The target is a pyridoxamine 5'-phosphate oxidase family protein from Microbacterium.

Target sequence: MIRTLSEQESLDLLPSASVGRLGFVDGGEVQIIPANYTVEDRGVLVVRTSSDGILSRLAHASPRVAFEVDYHDDHRGVGWSVLMNGSLRAVDDDEESPHVDSHRVIPWAGTSRTLRLRFRAQRVTGRQVRRVRDPLAEDD

Starting nanobody, numbered sequentially along the chain: QVQLQESGGGLVQAGGSLRLSCVASGRSISDYNMVWFRQAPGKERKFVAAIVGGETFYAESVKGRFTISRDNAKNTVHLQMNSLKPEDTAVYYCHSVHRYSGDSYWGKGTQVTVSS

A model of the two together, with the target as the first chain:
């Protein structure tokens, strides 16, 4: 059984997780990579990465991308997914968080760098999935 | 399976305060994302505030004036509303979304009227 989630329900689920999947086109090929994120505001995520070449190139172009978050419990046969389409751009300003949790900043000279990307959702679709159970299996 | 009941609404002068409560029954709210929405007459239901675990989120129009909090022991979510304005007049709804299943429930709403 699949139920379509409202935009409101979908957005309200995003703080429940911390890992999603970023979808984008690079060199004519579709790419999907896992990424850590936090919710900065409703429909606005901060996505964190090491400064690898792919995500650095994406940030420069401010491209249209997809971001997907889900949760599935195979034993209970329930889950949800949220797919967002929106824009991605680099966030290079340490000033945004000087008065909050500063241990999120990883200051390091040399090779270890944190690239923060801001994703703004422009379209949000959510689904709930519930597997039909054997009559003897699922309790209230 | 979850029933939500709001209370604490009423008539208040501009600049005043109200505290809304949303009491849940049927299940513990600890596994739910808890959200307040409001709906003015003739308008769409709009997000006000959410609490997820220990994190809180607010609509821009209420930041600094409203505070959402959770008391898991009493199975209750609160919305403290300070510096109320006539534009805050609406029916306020409590909404829950289960973090694992996505099941959601709405309360029946409580009226808040802010007179100028």
């Amino acid at each position: 059984m699949i139920r379509t989630l409202s935009e409101q329900e979908s957005l309200d689920l995003l703080p429940s997780a911390s890992v999603g999947r970023l979808g984008f086109v690079d060199g004519g090929e579709v790419q999907i990579i896992p990424a850590n994120y936090t919710v900065e505001d409703r429909g606005v995520l901060v996505v964190r990465t090491s400064s690898d070449g792919i995500l650095s190139r994406l940030a420069h172009a401010s491209p249209r991308v997809a971001f997907e978050v889900d949760y599935h419990d195979d034993h209970r046969g329930v889950g949800w997914s949220v797919l967002m389409n929106g824009s991605l751009r680099a966030v290079d300003d340490d000033e945004e968080s000087p008065h909050v949790d500063s241990h999120r900043v990883i200051p390091w000279a040399g090779t270890s760098r944190t690239l923060r990307l801001r994703f703004r959702a422009q379209r949000v679709t959510g689904r709930q999935v519930r597997r039909v159970r054997d009559p003897l299996a699922e309790d209230d | 399976q979850v029933q939500l009941q709001e209370s604490g609404g009423g008539l208040v002068q501009a600049g005043g305060s109200l505290r809304l409560s949303c009491v849940a029954s049927g299940r513990s709210i600890s596994d739910y994302n808890m959200v307040w929405f409001r709906q003015a007459p003739g308008k769409e239901r709009k997000f006000v505030a959410a609490i997820v675990g220990g994190e809180t989120f607010y609509a821009e129009s209420v930041k600094g004036r409203f505070t959402i909090s959770r008391d898991n022991a009493k199975n209750t979510v609160h919305l403290q509303m300070n510096s109320l304005k006539p534009e805050d007049t609406a029916v306020y709804y409590c909404h829950s979304v289960h973090r694992y299943s996505g099941d959601s429930y709405w309360g029946k709403g409580t009226q808040v009227t802010v007179s100028s």

Every structure and outcome here comes from computation, and none from a binding measurement.

## Candidate 1: V52P+Y100A+S101P

The binder's Val52, in CDR2, rests against target Pro15. In CDR3, Tyr100 lies on target Tyr71, while Ser101 touches target Val78 and hydrogen-bonds through its backbone to Gln128. Relative to the running best, here the starting design, these edits make the predicted interaction far weaker. No reliable docked structure emerges. Proline restricts the backbone and removes its amide hydrogen, which could disrupt either loop, but we cannot single out one edit.

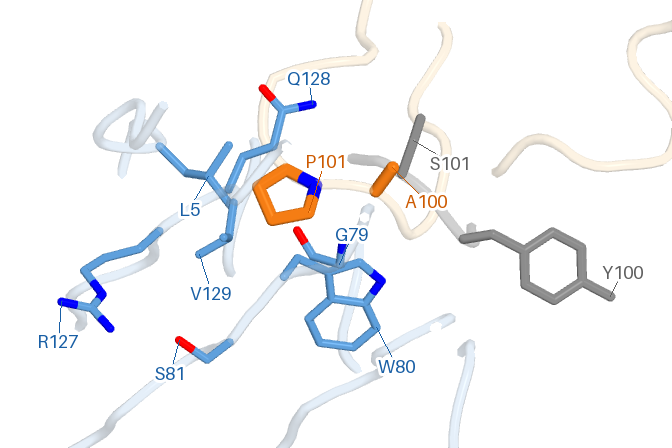
S101P and Y100A, overlaid on the earlier pose near target Trp80 and Gln128, with old side chains gray, new ones orange and target residues blue. Throughout, dashed lines are the polar contacts of just the one model drawn; the discussion ignores those that don't recur across predictions.

## Candidate 2: R27N

Arg27, in CDR1, has no persistent contact with the target. If R27N were made, binding would be expected to stay about the same. Asparagine finds no partner either, so the position probably contributes little.

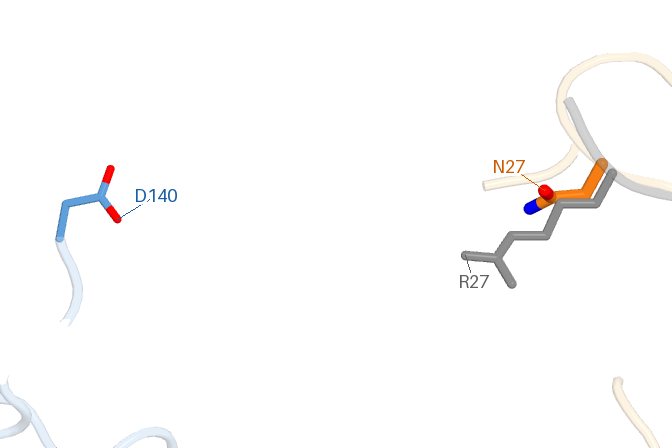
R27N, shown with target Asp140.

## Candidate 3: Y100V+S101I+D103S

Along with Tyr100 on target Tyr71 and Ser101 on Val78 and Gln128, this changes CDR3's Asp103, which hydrogen-bonds to target Gln128 and forms a salt bridge with Arg130. The trio yields a binder predicted to grip far less firmly than the running best. The model cannot place it with confidence. Losing the salt bridge and putting two β-branched residues side by side are both plausible causes.

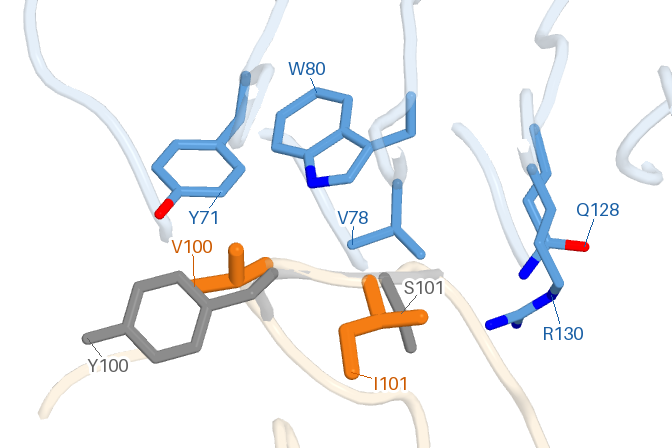
S101I and Y100V, overlaid on the earlier pose near target Tyr71, Val78 and Gln128.

## Candidate 4: S104G

Ser104, in CDR3, sits against Glu9 of the target's helix and hydrogen-bonds to it. The S104G change hurts predicted binding. Glycine only grazes Glu9, so the cost probably reflects the missing hydroxyl, and perhaps a looser loop.

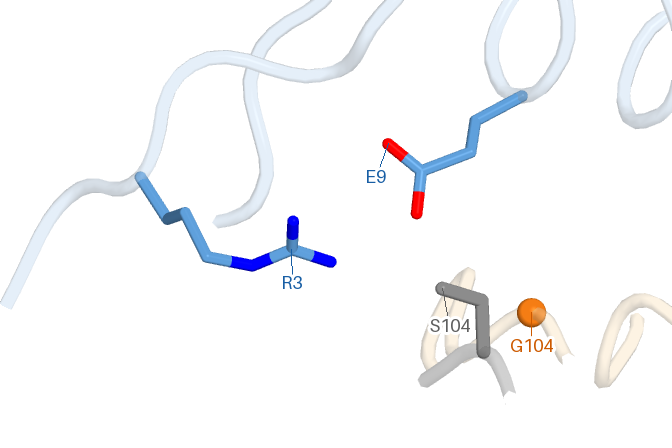
S104G beside target Arg3 and Glu9.

## Candidate 5: N33I

Asn33, in CDR1, hydrogen-bonds to target Ser16 and the backbone of Asp12. On this prediction, N33I would make binding little different. Isoleucine gives up both bonds but nestles against target Asp12 and Leu13, so new packing seems to repay the polar loss. We keep asparagine.

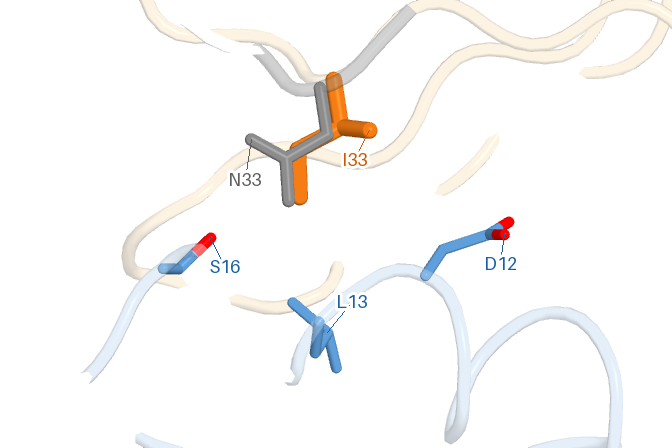
N33I among target Asp12, Leu13 and Ser16.

## Candidate 6: G102L

Gly102, in CDR3, makes a backbone hydrogen bond to target Arg3. With G102L, the modelled binder appears to bind far less tightly. It has no dependable binding mode. Leucine may be too bulky here, or the loop may need backbone angles that favor glycine.

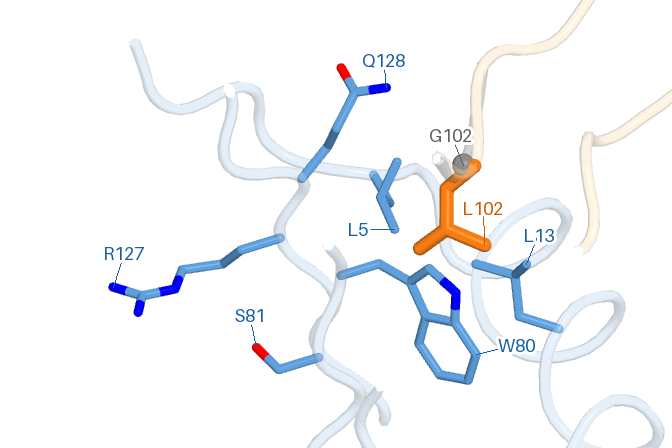
G102L, overlaid on the earlier pose near target Leu5, Leu13 and Trp80.

## Candidate 7: Y100A

This edit removes just the binder ring lying on target Tyr71. Relative to the running best, Y100A makes the predicted interaction neither appreciably stronger nor weaker, and is not retained.

Alanine still touches Tyr71, and contacts shift elsewhere. Binder Arg45 and Trp106 reach target Gln8, and His95 reaches Asp12. Meanwhile, binder Asn33 loses its bond to the Asp12 backbone, Val35 leaves Asp12, and Phe57 leaves target Val39. The ring looks dispensable, which suggests that candidate 1's loss involved one or both prolines.

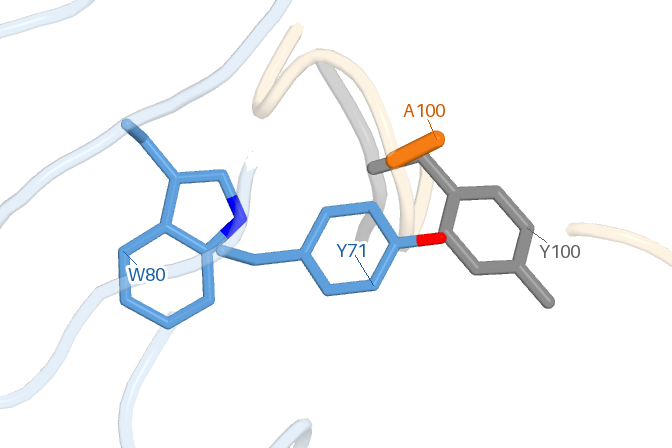
Y100A beside target Tyr71 and Trp80.

## Candidate 8: E55R

Glu55, in CDR2, makes no lasting contact with the target. If E55R were made, binding is predicted to improve, and this becomes the running best. Arginine only brushes target Thr38 and Val39, hardly enough to explain the gain. The charge reversal may suit the acidic Glu40 and Asp41 just along that strand, though no salt bridge appears.

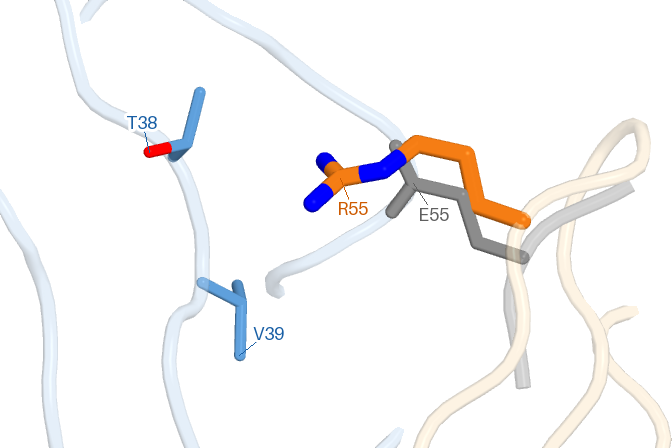
E55R near target Thr38 and Val39.

## Candidate 9: F57Y

Phe57, in CDR2, covers target Pro15 and Val39. F57Y yields a binder that, in the model, grips less firmly than the running best. Tyrosine touches the same two residues, so the contacts offer no explanation. In this setting, its hydroxyl may shed water without gaining a partner.

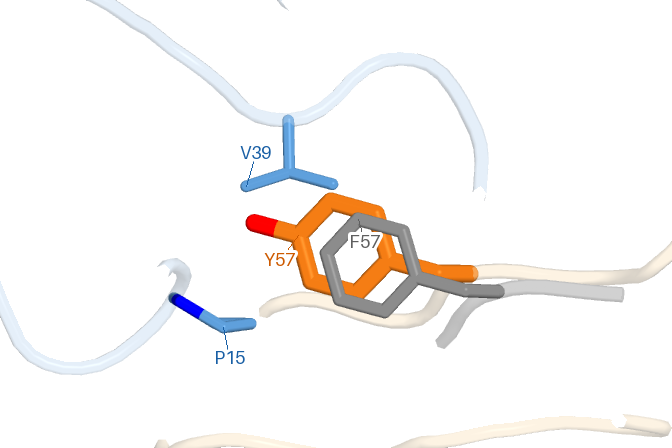
F57Y against target Pro15 and Val39.

## Candidate 10: S101G

Here CDR3's Ser101, which contacts target Val78 and bonds to Gln128, changes alone. The S101G change hurts predicted binding severely. No trustworthy complex results. Glycine could still make the backbone bond, so I suspect that serine helps set the loop's shape. That would also fit the losses in the proline and isoleucine candidates, although those carried other edits.

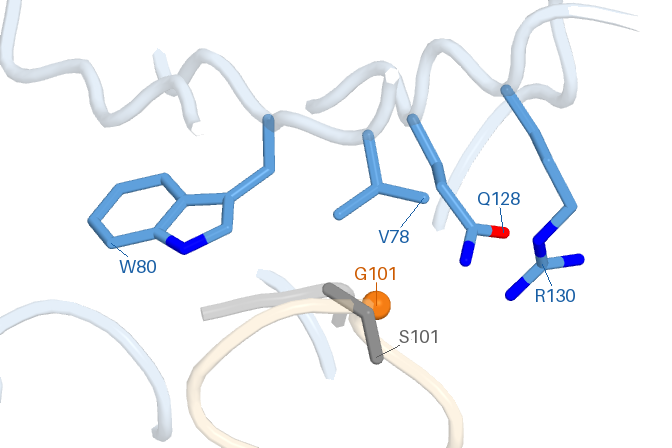
S101G with target Val78, Trp80, Gln128 and Arg130.

## Candidate 11: V35F

Val35, at the end of CDR1, leans on target Asp12. On this prediction, V35F would make binding stronger, and it joins E55R in the running best.

Phenylalanine keeps that contact, and binder His95 gains a hydrogen bond to target Gln8. Binder Gly102 lets go of target Arg3, and Ser104 of Glu9, so neither contact is indispensable. The larger ring probably fills the space against the helix better and reseats the binder slightly.

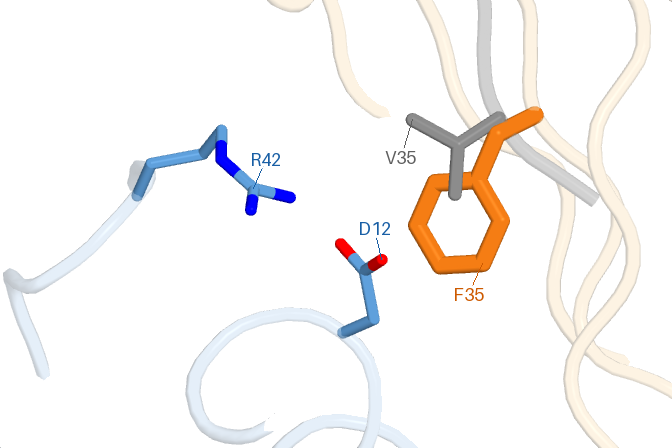
V35F beside target Asp12 and Arg42.

## Candidate 12: F35R

The binder's new Phe35 lies against target Asp12. With F35R, the binder appears in the prediction to bind far less tightly. No convincing docked arrangement remains. Arginine might seem a natural partner for aspartate, but this site apparently prefers nonpolar packing. Burying a charge is costly, and target Arg42 nearby may repel it.

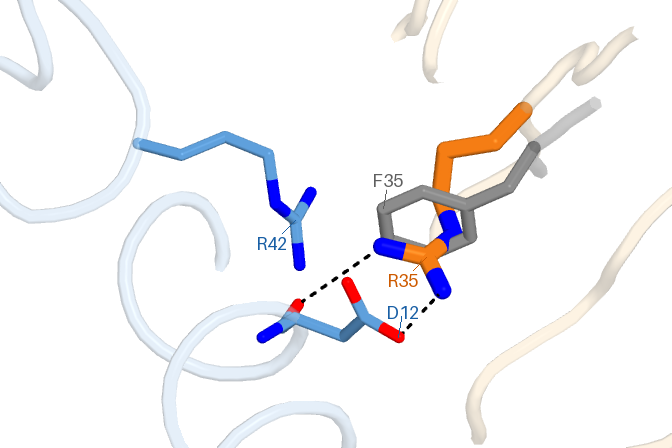
F35R with target Asp12 and Arg42.

## Candidate 13: F57Y

This edit returns with Phe35 now in place, and with binder Phe57 resting only on target Val39. Relative to the running best, F57Y leaves the predicted interaction about as strong, and is not kept. Tyrosine reaches target Pro15 as well as Val39. Regaining Pro15 may offset the hydroxyl's cost, which would explain the difference from candidate 9.

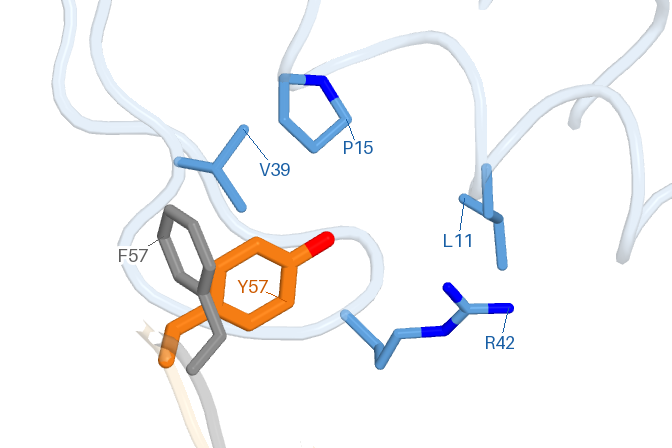
F57Y among target Leu11, Pro15, Val39 and Arg42.

## Candidate 14: T56A+F57Y+Y58F

In CDR2, Thr56 has no regular target contact, Phe57 sits on target Val39, and Tyr58 skims target Asp41. If these edits were made, binding would be expected to improve, so all three enter the running best.

Ala56 stays clear of the target and Phe58 still only skims Asp41. Tyr57, however, now spans target Pro15, Val39, Asp41 and Arg42, and the binder's framework Lys63 forms a salt bridge with Asp41. Since F57Y alone was neutral, the flanking edits may let this segment settle closer, but the credit belongs to the combination.

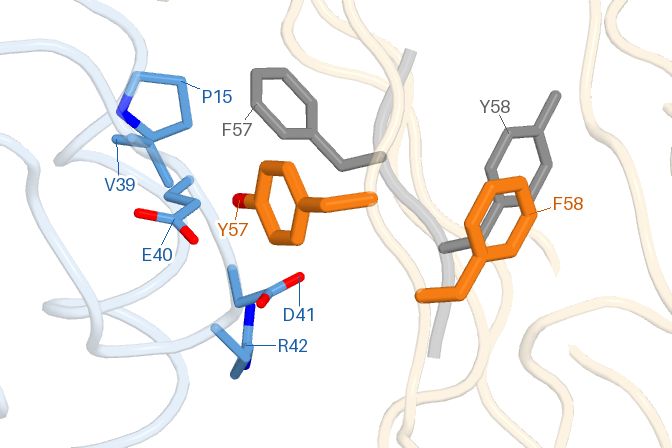
F57Y and Y58F near target Pro15, Val39, Asp41 and Arg42.

## Candidate 15: Y100M

Binder Tyr100 still lies on target Tyr71. Y100M yields a binder predicted to grip about as firmly as the running best, so tyrosine stays. Methionine preserves the contact. As with alanine, the result suggests that this spot does not need an aromatic ring.

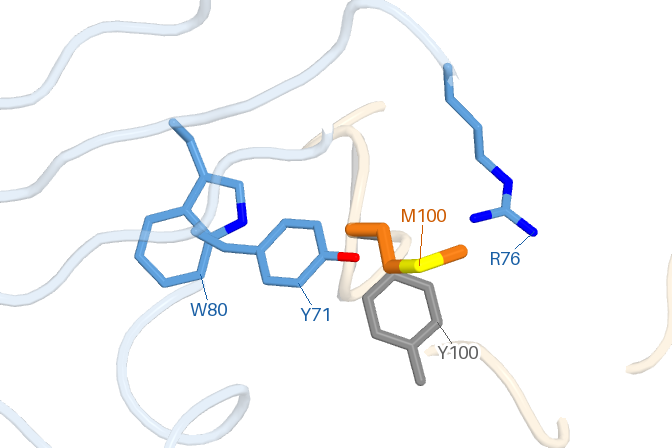
Y100M near target Tyr71, Arg76 and Trp80.

## The overall best and what the target wants

Candidate 14 is the overall best, carrying V35F+E55R+T56A+F57Y+Y58F. Its interface is modelled with confidence, and its predicted binding is far better than the starting design's.

Final sequence: QVQLQESGGGLVQAGGSLRLSCVASGRSISDYNMFWFRQAPGKERKFVAAIVGGRAYFAESVKGRFTISRDNAKNTVHLQMNSLKPEDTAVYYCHSVHRYSGDSYWGKGTQVTVSS

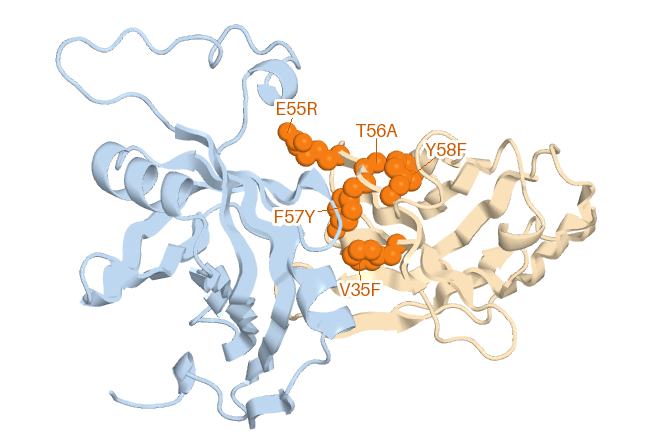
The whole final complex, with the target pale blue, the binder pale orange and the side chains that differ from the start as orange spheres.

Against the target's helix, the predictions favor a large nonpolar side chain at binder position 35, on Asp12, and disfavor arginine there. Around it, binder Phe37 and Trp106 cover target Gln8, His95 bonds to Gln8 and Asp12, and Val97 meets Asp12 and Leu13. Position 33 accepts either asparagine's hydrogen bonds or isoleucine's packing.

Near target Val39 to Arg42, they favor an aromatic at binder position 57, with tyrosine part of a gain only alongside Ala56 and Phe58. Positive charge also seems welcome: arginine is preferred to glutamate at binder position 55, and Lys63 pairs with target Asp41.

In CDR3, they favor keeping Ser101 and Gly102, with the backbones of Arg99 and Ser101 bonded to target Trp80 and Gln128. Asp103 is worth retaining for its salt bridge to target Arg130, though it is never changed alone. Position 100 tolerates alanine or methionine. The edits to avoid are glycine at 101, bulk at 102 and, less certainly, glycine at 104 and prolines at 52 or 101.